Designing a minibinder against AroM

The target was the protein AroM, of which the sequence shown may be a single domain. The binder was a 74-residue miniprotein.

Target sequence: MTTAAPRPPRVAFVTIGQSPRTDVVPQMMADLGLPADVEEFGILDALSPAEIAALAPAAGEYRFASRLRDGTQAVMGKPVAEAMLARLMASLDDGRFDALVPLCTGTALPPMQTLVLEPQQVVDHLTVALAQGCKRLGIVLPLAAQMSGFHLIRPVPCELRVTHASPYTDTAESDTGRFAQAGAALRGCDLVVMHCMGYTEAMRAMVARHAGAPVLLSNRMVARLLGQVLAGAAA

Starting binder: MFESIQDAEDLEEVVRRLADRFGLNEKQILLLRAVLKSFLADVGFSDDEEEREKLKREVEEILRERGIDVDFDE

Modelled complex:
């Protein structure tokens, strides 16, 4: 008589755009380092373009950017996007999943029974730890408008340099494009973090080429940590 | 009113009735529709009275943050 193999962990990835995120989720799944059953959900999945446009930020609202199914960018006001994300996440907190992972930094979520890996908590605490050995830390944000208000959740002992490149409107294929310029602006940094869950490996490589420093992706930091967590639960 | 939403046609009727009742303009109608569609996409409208009330309060709060002051119980 053969024993059945343990069932794979079940993970939900939840975007503030439209699912599936074919640009980033395959790499994150590879980074888990174990088989997992992954389902994707997006707060905009059911919406028309006109309905999505109605979510645009009001004057003075902080902006969230994410990816639509056709690869284009949506820009939303933070309050409505957070409310939609919180509602969708709560609907998934019903015992189906071993982990829920929002694909956005900077969202406030209510407590849940299912394990939530909140990306800003993971990324920022790891970044602060790495920054202890740095004189200069570089940060890439999706939008120029996000730069002036940016801070990590803890202070760092080094100079912060902040630049921008959009994972949804800028291309990583050009050596003179926005990602190349972002990399060049970060020359002299000891480490660079691309502070958004939407950046791809091609974008990381372009920034690294021009910055001449190690460049980390937020989504890959989260996925590798999640993999360790899921493997430990399988005991 | 919300408890009558079983499919897309019901949702559109609820949106239309609320728009007429509260004098919502085209942008406000799109916002209301977007929020309801997103909130109900995976689970539909609950038969539980407490969950229905929670949904109404959540939608009212989102609208209020955009300057739309409605009370769905009036």
């Amino acid at each position: 008589m053969t024993t059945a193999a343990p069932r794979p962990p079940r993970v939900a990835f939840v975007t503030i755009g439209q699912s599936p995120r074919t640009d980033v989720v395959p790499q994150m799944m590879a980074d888990l380092g174990l088989p997992a059953d992954v389902e994707e959900f997006g707060i905009l999945d059911a919406l028309s373009p006109a309905e999505i446009a109605a979510l645009a930020p009001a004057a003075g609202e902080y902006r969230f950017a994410s990816r639509l199914r056709d690869g284009t960018q949506a820009v939303m006001g933070k309050p409505v996007a957070e409310a939609m994300l919180a509602r969708l996440m709560a609907s998934l907190d019903d015992g189906r999943f071993d982990a829920l992972v929002p694909l956005c930094t900077g969202t406030a979520l209510p407590p849940m029974q299912t394990l939530v890996l909140e990306p800003q908590q993971v990324v920022d605490h790891l970044t602060v730890a790495l920054a202890q050995g740095c004189k200069r830390l570089g940060i890439v944000l999706p939008l120029a408008a996000q730069m002036s208000g940016f801070h990590l959740i803890r202070p760092v002992p080094c100079e912060l340099r902040v630049t921008h490149a959009s994972p949804y409107t800028d291309t990583a294929e050009s050596d003179t494009g926005r990602f190349a310029q972002a990399g060049a602006a970060l020359r002299g940094c000891d480490l660079v973090v691309m502070h958004c869950m939407g950046y791809t490996e091609a974008m990381r490589a372009m920034v690294a080429r021009h910055a001449g420093a190690p460049v980390l992706l937020s989504n890959r930091m989260v996925a590798r940590l999640l993999g360790q967590v899921l493997a430990g639960a399988a005991a | 009113m919300f408890e009558s939403i079983q499919d897309a046609e019901d949702l559109e009727e609820v949106v239309r009735r609320l728009a007429d009742r509260f004098g919502l303009n085209e942008k406000q109608i799109l916002l209301l529709r977007a929020v309801l569609k997103s909130f109900l996409a995976d689970v539909g409208f609950s038969d539980d009275e407490e969950e229905r009330e929670k949904l109404k309060r959540e939608v009212e709060e989102i609208l209020r943050e955009r300057g739309i002051d409605v009370d769905f119980d009036e």

The site on AroM combined a stretch from Ile43 to Glu61, including Leu47 and the acidic Glu51, with a helix bearing Val80, Ala83, Met84 and the basic Arg87. The binder met it mainly through its second and third helices. All structures and binding outcomes described here were computed, and none was measured. The starting binder served as the first lead, and each mutant was made from, and compared with, the current lead.

1. Val35 to Met, Asp42 to Tyr and Glu58 to Asp together left predicted binding essentially unchanged. Binder Met35 reached target Val80 as well as Met84. Loop residue Tyr42 packed against target Phe41 and Leu88 and hydrogen-bonded to Asp45, while Asp58 kept the salt bridge to target Arg87. The added contacts brought no net benefit, and the edits were set aside.

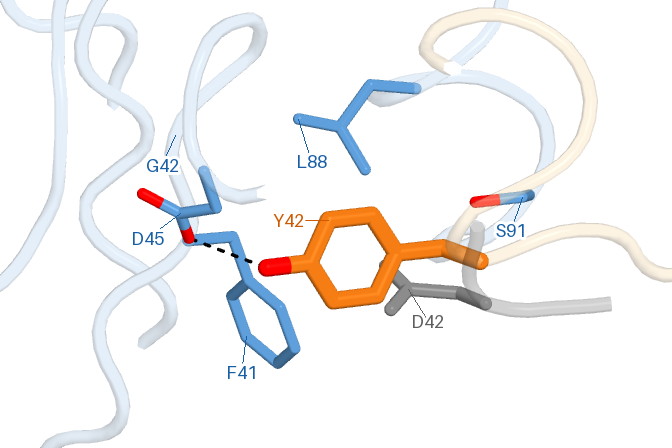
Binder Asp42 to Tyr near target Phe41, Asp45, Leu88 and Ser91, with the old side chain gray, the new one orange and target residues blue. In every panel, a dashed line is a polar contact in that particular model; a bond that most other predictions lack is treated as absent in the text.

2. Leu55 to Ile made no appreciable difference to predicted affinity. In the third helix, the branched isoleucine rested against target Arg87, which leucine had only grazed, but binder Ala34 lost contact with target Leu55. These small changes may have offset each other. The edit was not kept.

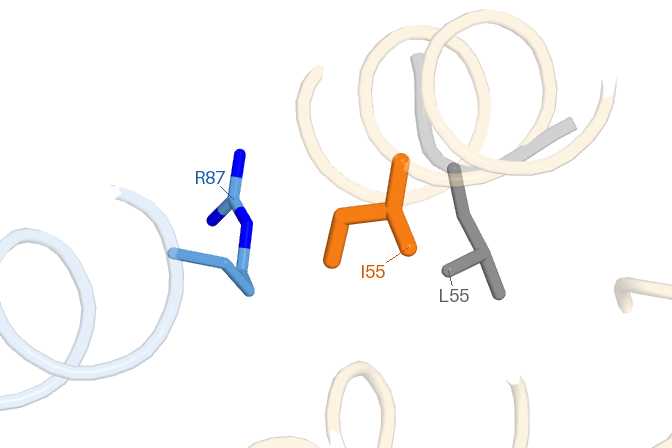
Binder Leu55 to Ile beside target Arg87.

3. Lys27 to Arg, Leu30 to Ile and Phe39 to Thr were strongly disfavored by the calculation, and no reliable complex was modelled. In the current lead's second helix, Lys27 skimmed target Ala54, Leu30 lay on Ala50, and Phe39 covered Ala83, Met84 and Arg87. A small, polar threonine would probably leave that last patch exposed, although no single edit could be blamed.

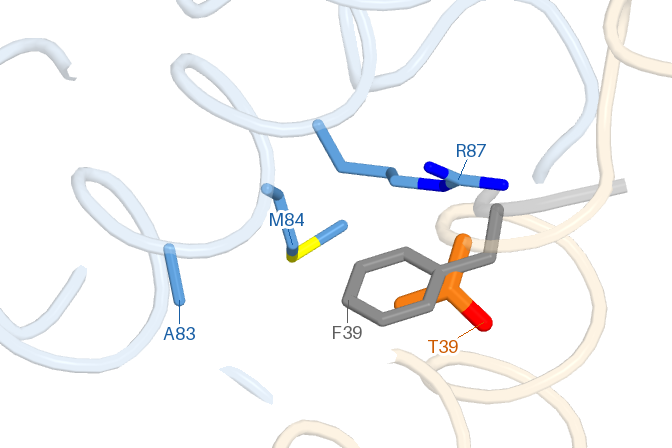
Binder Phe39 to Thr with target Ala83, Met84 and Arg87.

4. With Leu30 to Tyr, Ala34 to Met and Glu65 to Tyr, predicted affinity fell sharply. The mutant's placement was too uncertain to assign contacts. Binder Ala34 had fitted against target Leu47, Glu51 and Leu55, one turn from Leu30, so enlarging both may have crowded the interface. Binder Glu65 had only brushed target Pro79.

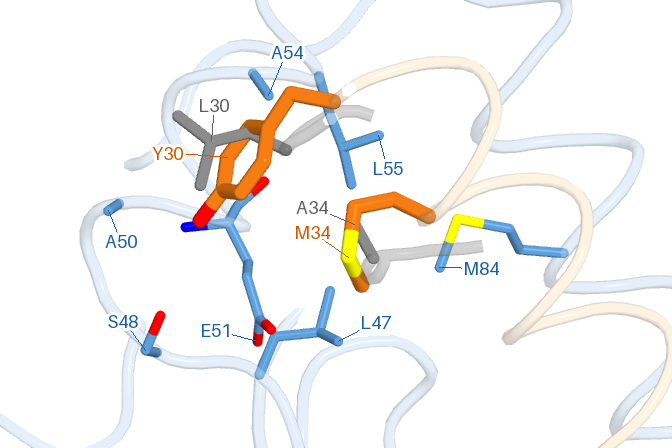
Binder Ala34 to Met and Leu30 to Tyr near target Leu47, Ala50, Glu51 and Leu55.

5. Leu30 to Tyr, Lys37 to Arg and Glu58 to Lys were expected to reduce affinity greatly, and gave no dependable binding arrangement. Binder Lys37 had paired with target Glu51, and binder Glu58 with target Arg87. Arginine preserved the charge at 37, though with a broader tip, whereas lysine reversed it at 58. Repulsion from Arg87 was one plausible cause.

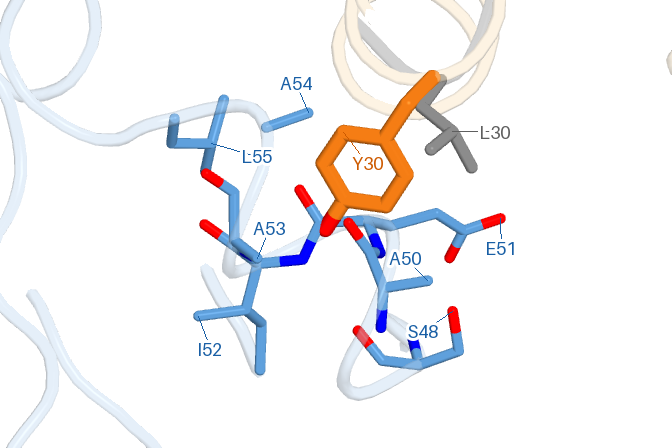
Binder Leu30 to Tyr, overlaid on the earlier design's pose, near target Ala50, Glu51 and Ala54.

6. Leu30 to Ile, Ala34 to Tyr and Lys37 to Tyr greatly reduced predicted binding. No trustworthy complex emerged. The edits placed two aromatic rings on the helix face that had met target Leu47 and Glu51, and removed a charge complementary to Glu51. Both crowding and the loss of that charge could have contributed.

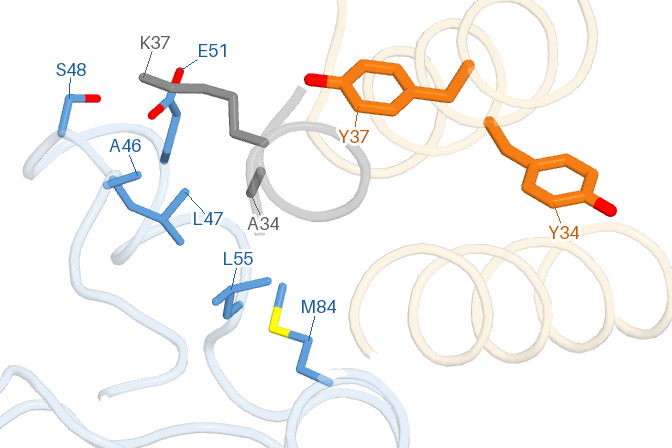
Binder Ala34 to Tyr and Lys37 to Tyr, overlaid on the earlier design's pose, near target Ala46, Leu47, Glu51 and Leu55.

7. Ala34 to Glu was strongly disfavored by the calculation, which could not place the mutant with confidence. Glutamate brought bulk and negative charge to a spot bordered by target Leu47, Leu55 and the acidic Glu51. Since the mutants with Met or Tyr here had also fared poorly, the position probably had room only for a small side chain.

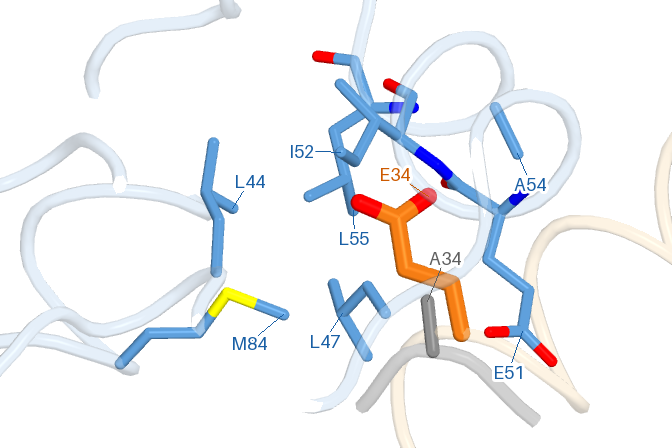
Binder Ala34 to Glu, overlaid on the earlier design's pose, among target Leu47, Glu51 and Leu55.

8. Leu30 to Ile lowered predicted affinity. The side chain moved from target Ala50 to Glu51. Elsewhere, binder Ala34 lost contact with target Leu55, and binder Leu55 settled against target Arg87. Isoleucine matches leucine in size but branches nearer the backbone, which suggested that shape mattered here. The starting binder remained the current lead.

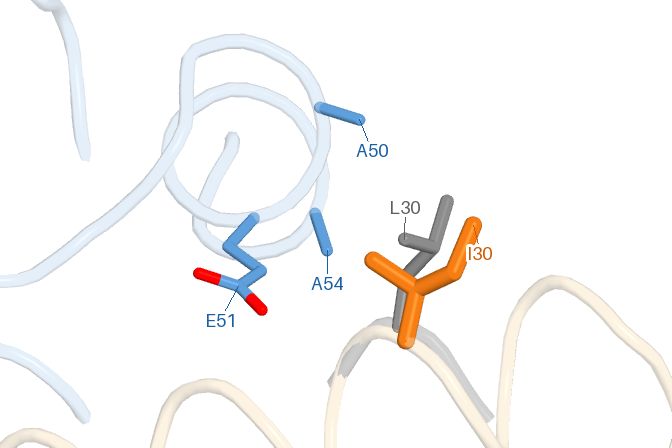
Binder Leu30 to Ile with target Ala50, Glu51 and Ala54.

9. Phe22 to Tyr, Asp42 to Ala and Ile62 to Val improved predicted binding, and this mutant became the current lead. Binder Ala42 packed against target Arg87 and Leu88 and made a backbone hydrogen bond to Ser91, where aspartate had made little contact. Binder Val62 kept target Val80 but lost Ala83, and position 22 had no consistent target contact before or after. Binder Val43, Lys54 and Leu55 drew near target Arg87, while binder Arg66 lost its links to target Leu55 and Glu61. A small, uncharged residue at 42 may have let the loop sit closer, but its effect was not isolated.

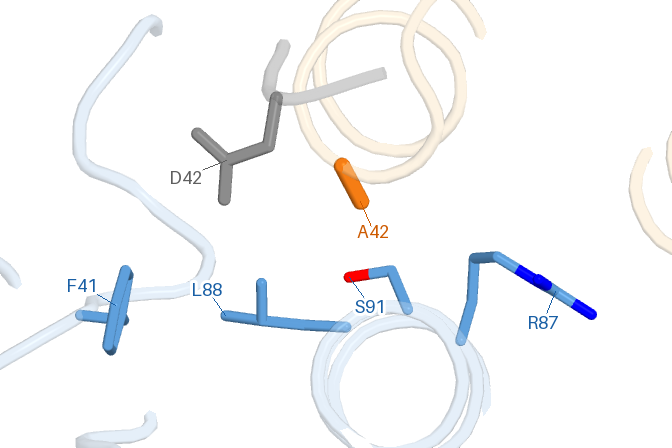
Binder Asp42 to Ala with target Phe41, Arg87, Leu88 and Ser91.

10. Predicted affinity rose with Lys54 to Gln, Leu55 to Ile and Glu65 to Gln, and all three were carried forward. Neutral Gln54 removed a positive charge from beside target Arg87. Binder Ile55 still packed against that arginine, although Val43 no longer did, and Gln65 remained at the fringe near target Pro79. Relief of repulsion was a likely explanation, particularly as Leu55 to Ile alone had changed little in the starting binder.

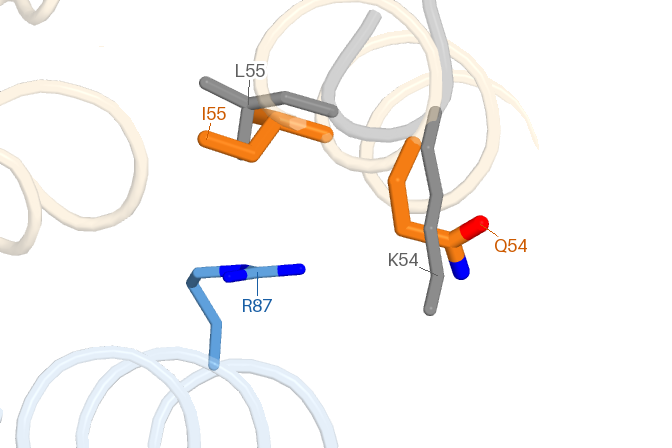
Binder Leu55 to Ile and Lys54 to Gln beside target Arg87.

11. Lys27 to Leu, Leu30 to Tyr and Leu31 to Ile caused a large fall in predicted affinity, and the binder was modelled in a different pose. These residues had faced target Ala50, Ala54 and Leu55. Now Leu27 met target Pro26, Ile31 grazed Thr22, and Tyr30 lay against Val25, Met29, Val38 and Glu40, hydrogen-bonding to the last. The new contacts apparently could not replace the original fit.

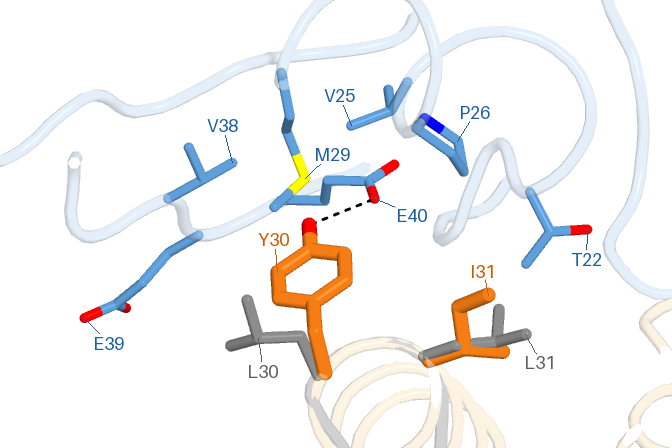
Binder Leu30 to Tyr and Leu31 to Ile near target Thr22, Val25, Met29 and Glu40, with the earlier binder overlaid on the mutant's pose.

12. Glu58 to Lys was expected to reduce affinity substantially. The salt bridge to target Arg87 disappeared, leaving the lysine only in light contact with Ala83. Binder Lys37 also lost its hydrogen bond to the backbone of target Ala46. Together with the tolerance of Asp in mutant 1, this pointed to a need for negative charge at 58.

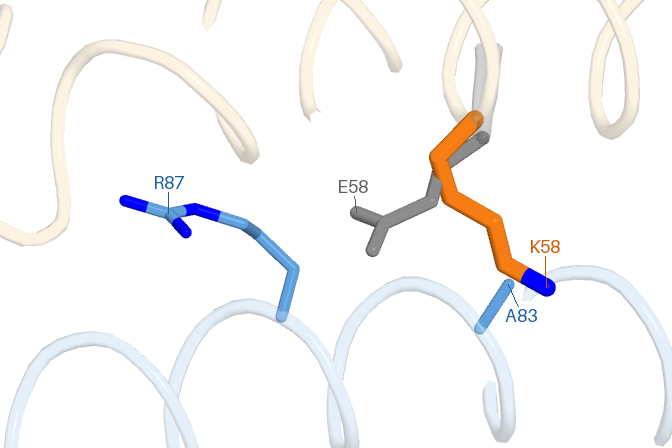
Binder Glu58 to Lys with target Ala83 and Arg87.

13. Arg33 to Asn, Ile55 to Arg and Glu58 to Tyr markedly reduced predicted binding. The shorter Asn33 hardly reached target Glu51. Binder Arg55 set a like charge against target Arg87, and Tyr58 packed there without replacing the salt bridge. Binder Val43 gained contact with target Ser91, but Lys37 lost its bond to target Ala46 and Ser38 left target Met84. Poorer charge matching probably contributed.

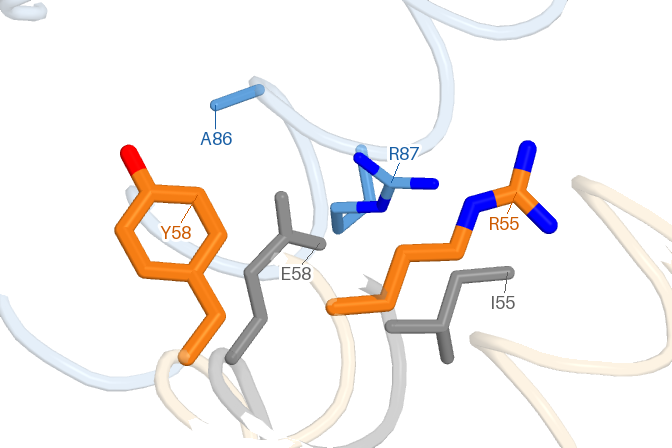
Binder Ile55 to Arg and Glu58 to Tyr with target Ala86 and Arg87.

14. For Lys37 to Tyr, predicted affinity dropped steeply. Lysine had laid its flexible chain against target Leu47 and Glu51, formed a salt bridge with Glu51 and hydrogen-bonded to the Ala46 backbone. The rigid, neutral tyrosine retained only glancing contact, which likely explained the loss. A new salt bridge from the binder's own Glu51 to target Arg87 did not compensate.

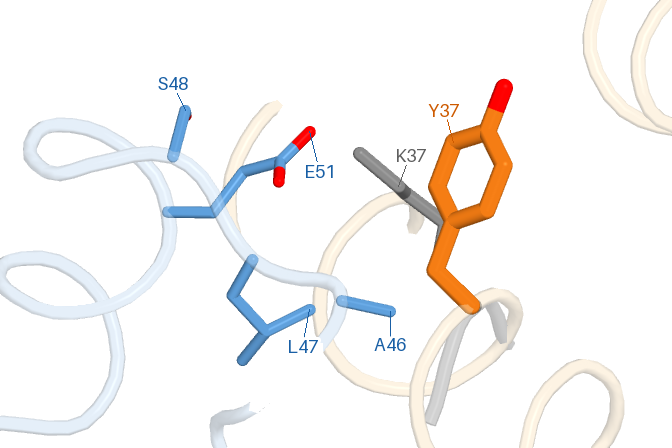
Binder Lys37 to Tyr with target Ala46, Leu47 and Glu51.

15. Phe39 to Met was favored by the calculation and entered the current lead. Methionine covered the same target residues, Ala83, Met84 and Arg87. Binder Glu51 gained a salt bridge to Arg87, while Ala42 lost its contacts with target Leu88 and Ser91. The contacts did not clearly explain the gain, but a flexible nonpolar chain may have fitted better than a ring while retaining the reach that threonine lacked.

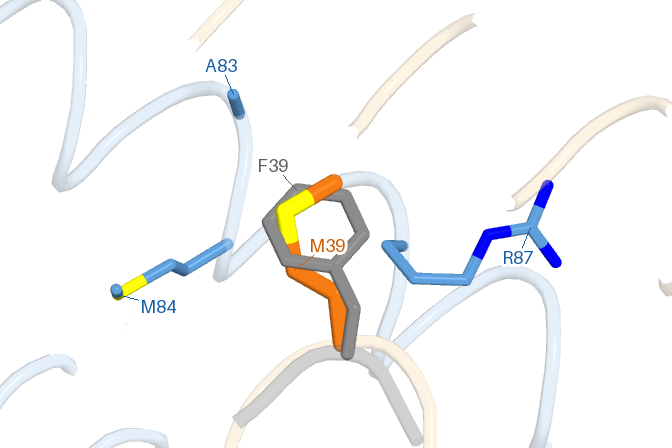
Binder Phe39 to Met with target Ala83, Met84 and Arg87.

16. Leu36 to Met, Ala41 to Ser and Glu49 to Asn left predicted affinity about the same and were not retained. Binder positions 36 and 49 stayed clear of the target, and Ser41 only brushed target Ala46. Elsewhere, binder Ala42 regained target Leu88 and Ser91, while other contacts lapsed, including the salt bridge from binder Glu51 to target Arg87.

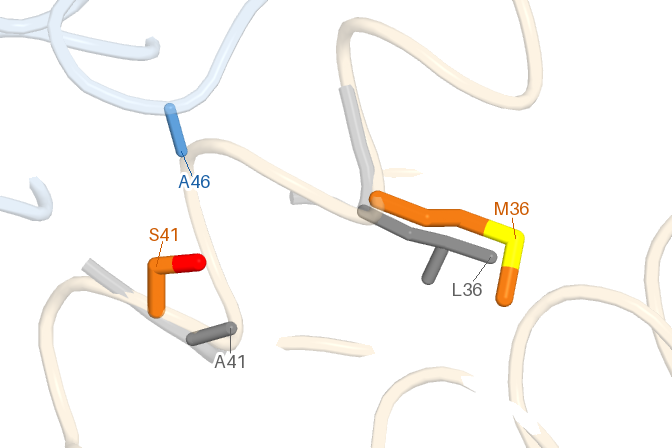
Binder Ala41 to Ser and Leu36 to Met, with target Ala46.

The best design was mutant 15, which carried Phe22 to Tyr, Phe39 to Met, Asp42 to Ala, Lys54 to Gln, Leu55 to Ile, Ile62 to Val and Glu65 to Gln. Its interface was modelled with confidence, and its predicted binding was greatly improved over the start.

Final binder: MFESIQDAEDLEEVVRRLADRYGLNEKQILLLRAVLKSMLAAVGFSDDEEEREQIKREVEEVLRQRGIDVDFDE

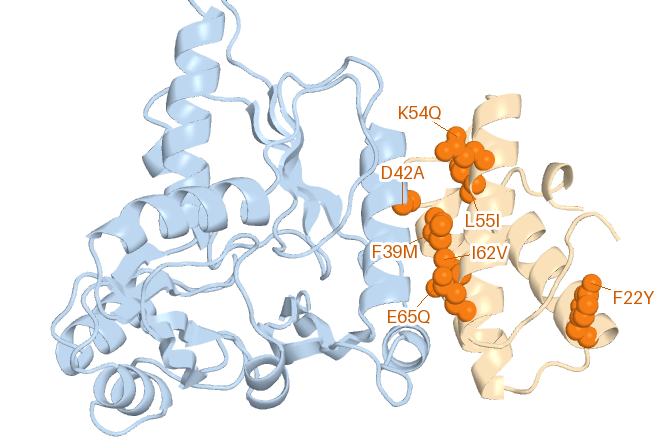
The final complex, with the target pale blue, the binder pale orange and side chains that differ from the start as orange spheres.

Around target Leu47 and Glu51, the predictions favored a close-fitting binder helix with leucine at 30, a small alanine at 34 and a positively charged lysine at 37, supported by Arg33. Around target Ala83, Met84 and Arg87, they favored a flexible nonpolar methionine at 39 and an acid at 58. Neutral residues at 42 and 54 also appeared helpful, though only in combination with other edits. Binder Val35, Val43, Ile55 and Val62 supplied further packing, Ser38 and Arg66 bonded to the target backbone, and binder Glu51 paired with target Arg87. The changes to avoid, according to the predictions, were isoleucine and probably tyrosine at 30, bulk or negative charge at 34, loss of the lysine at 37, and positive charge facing target Arg87.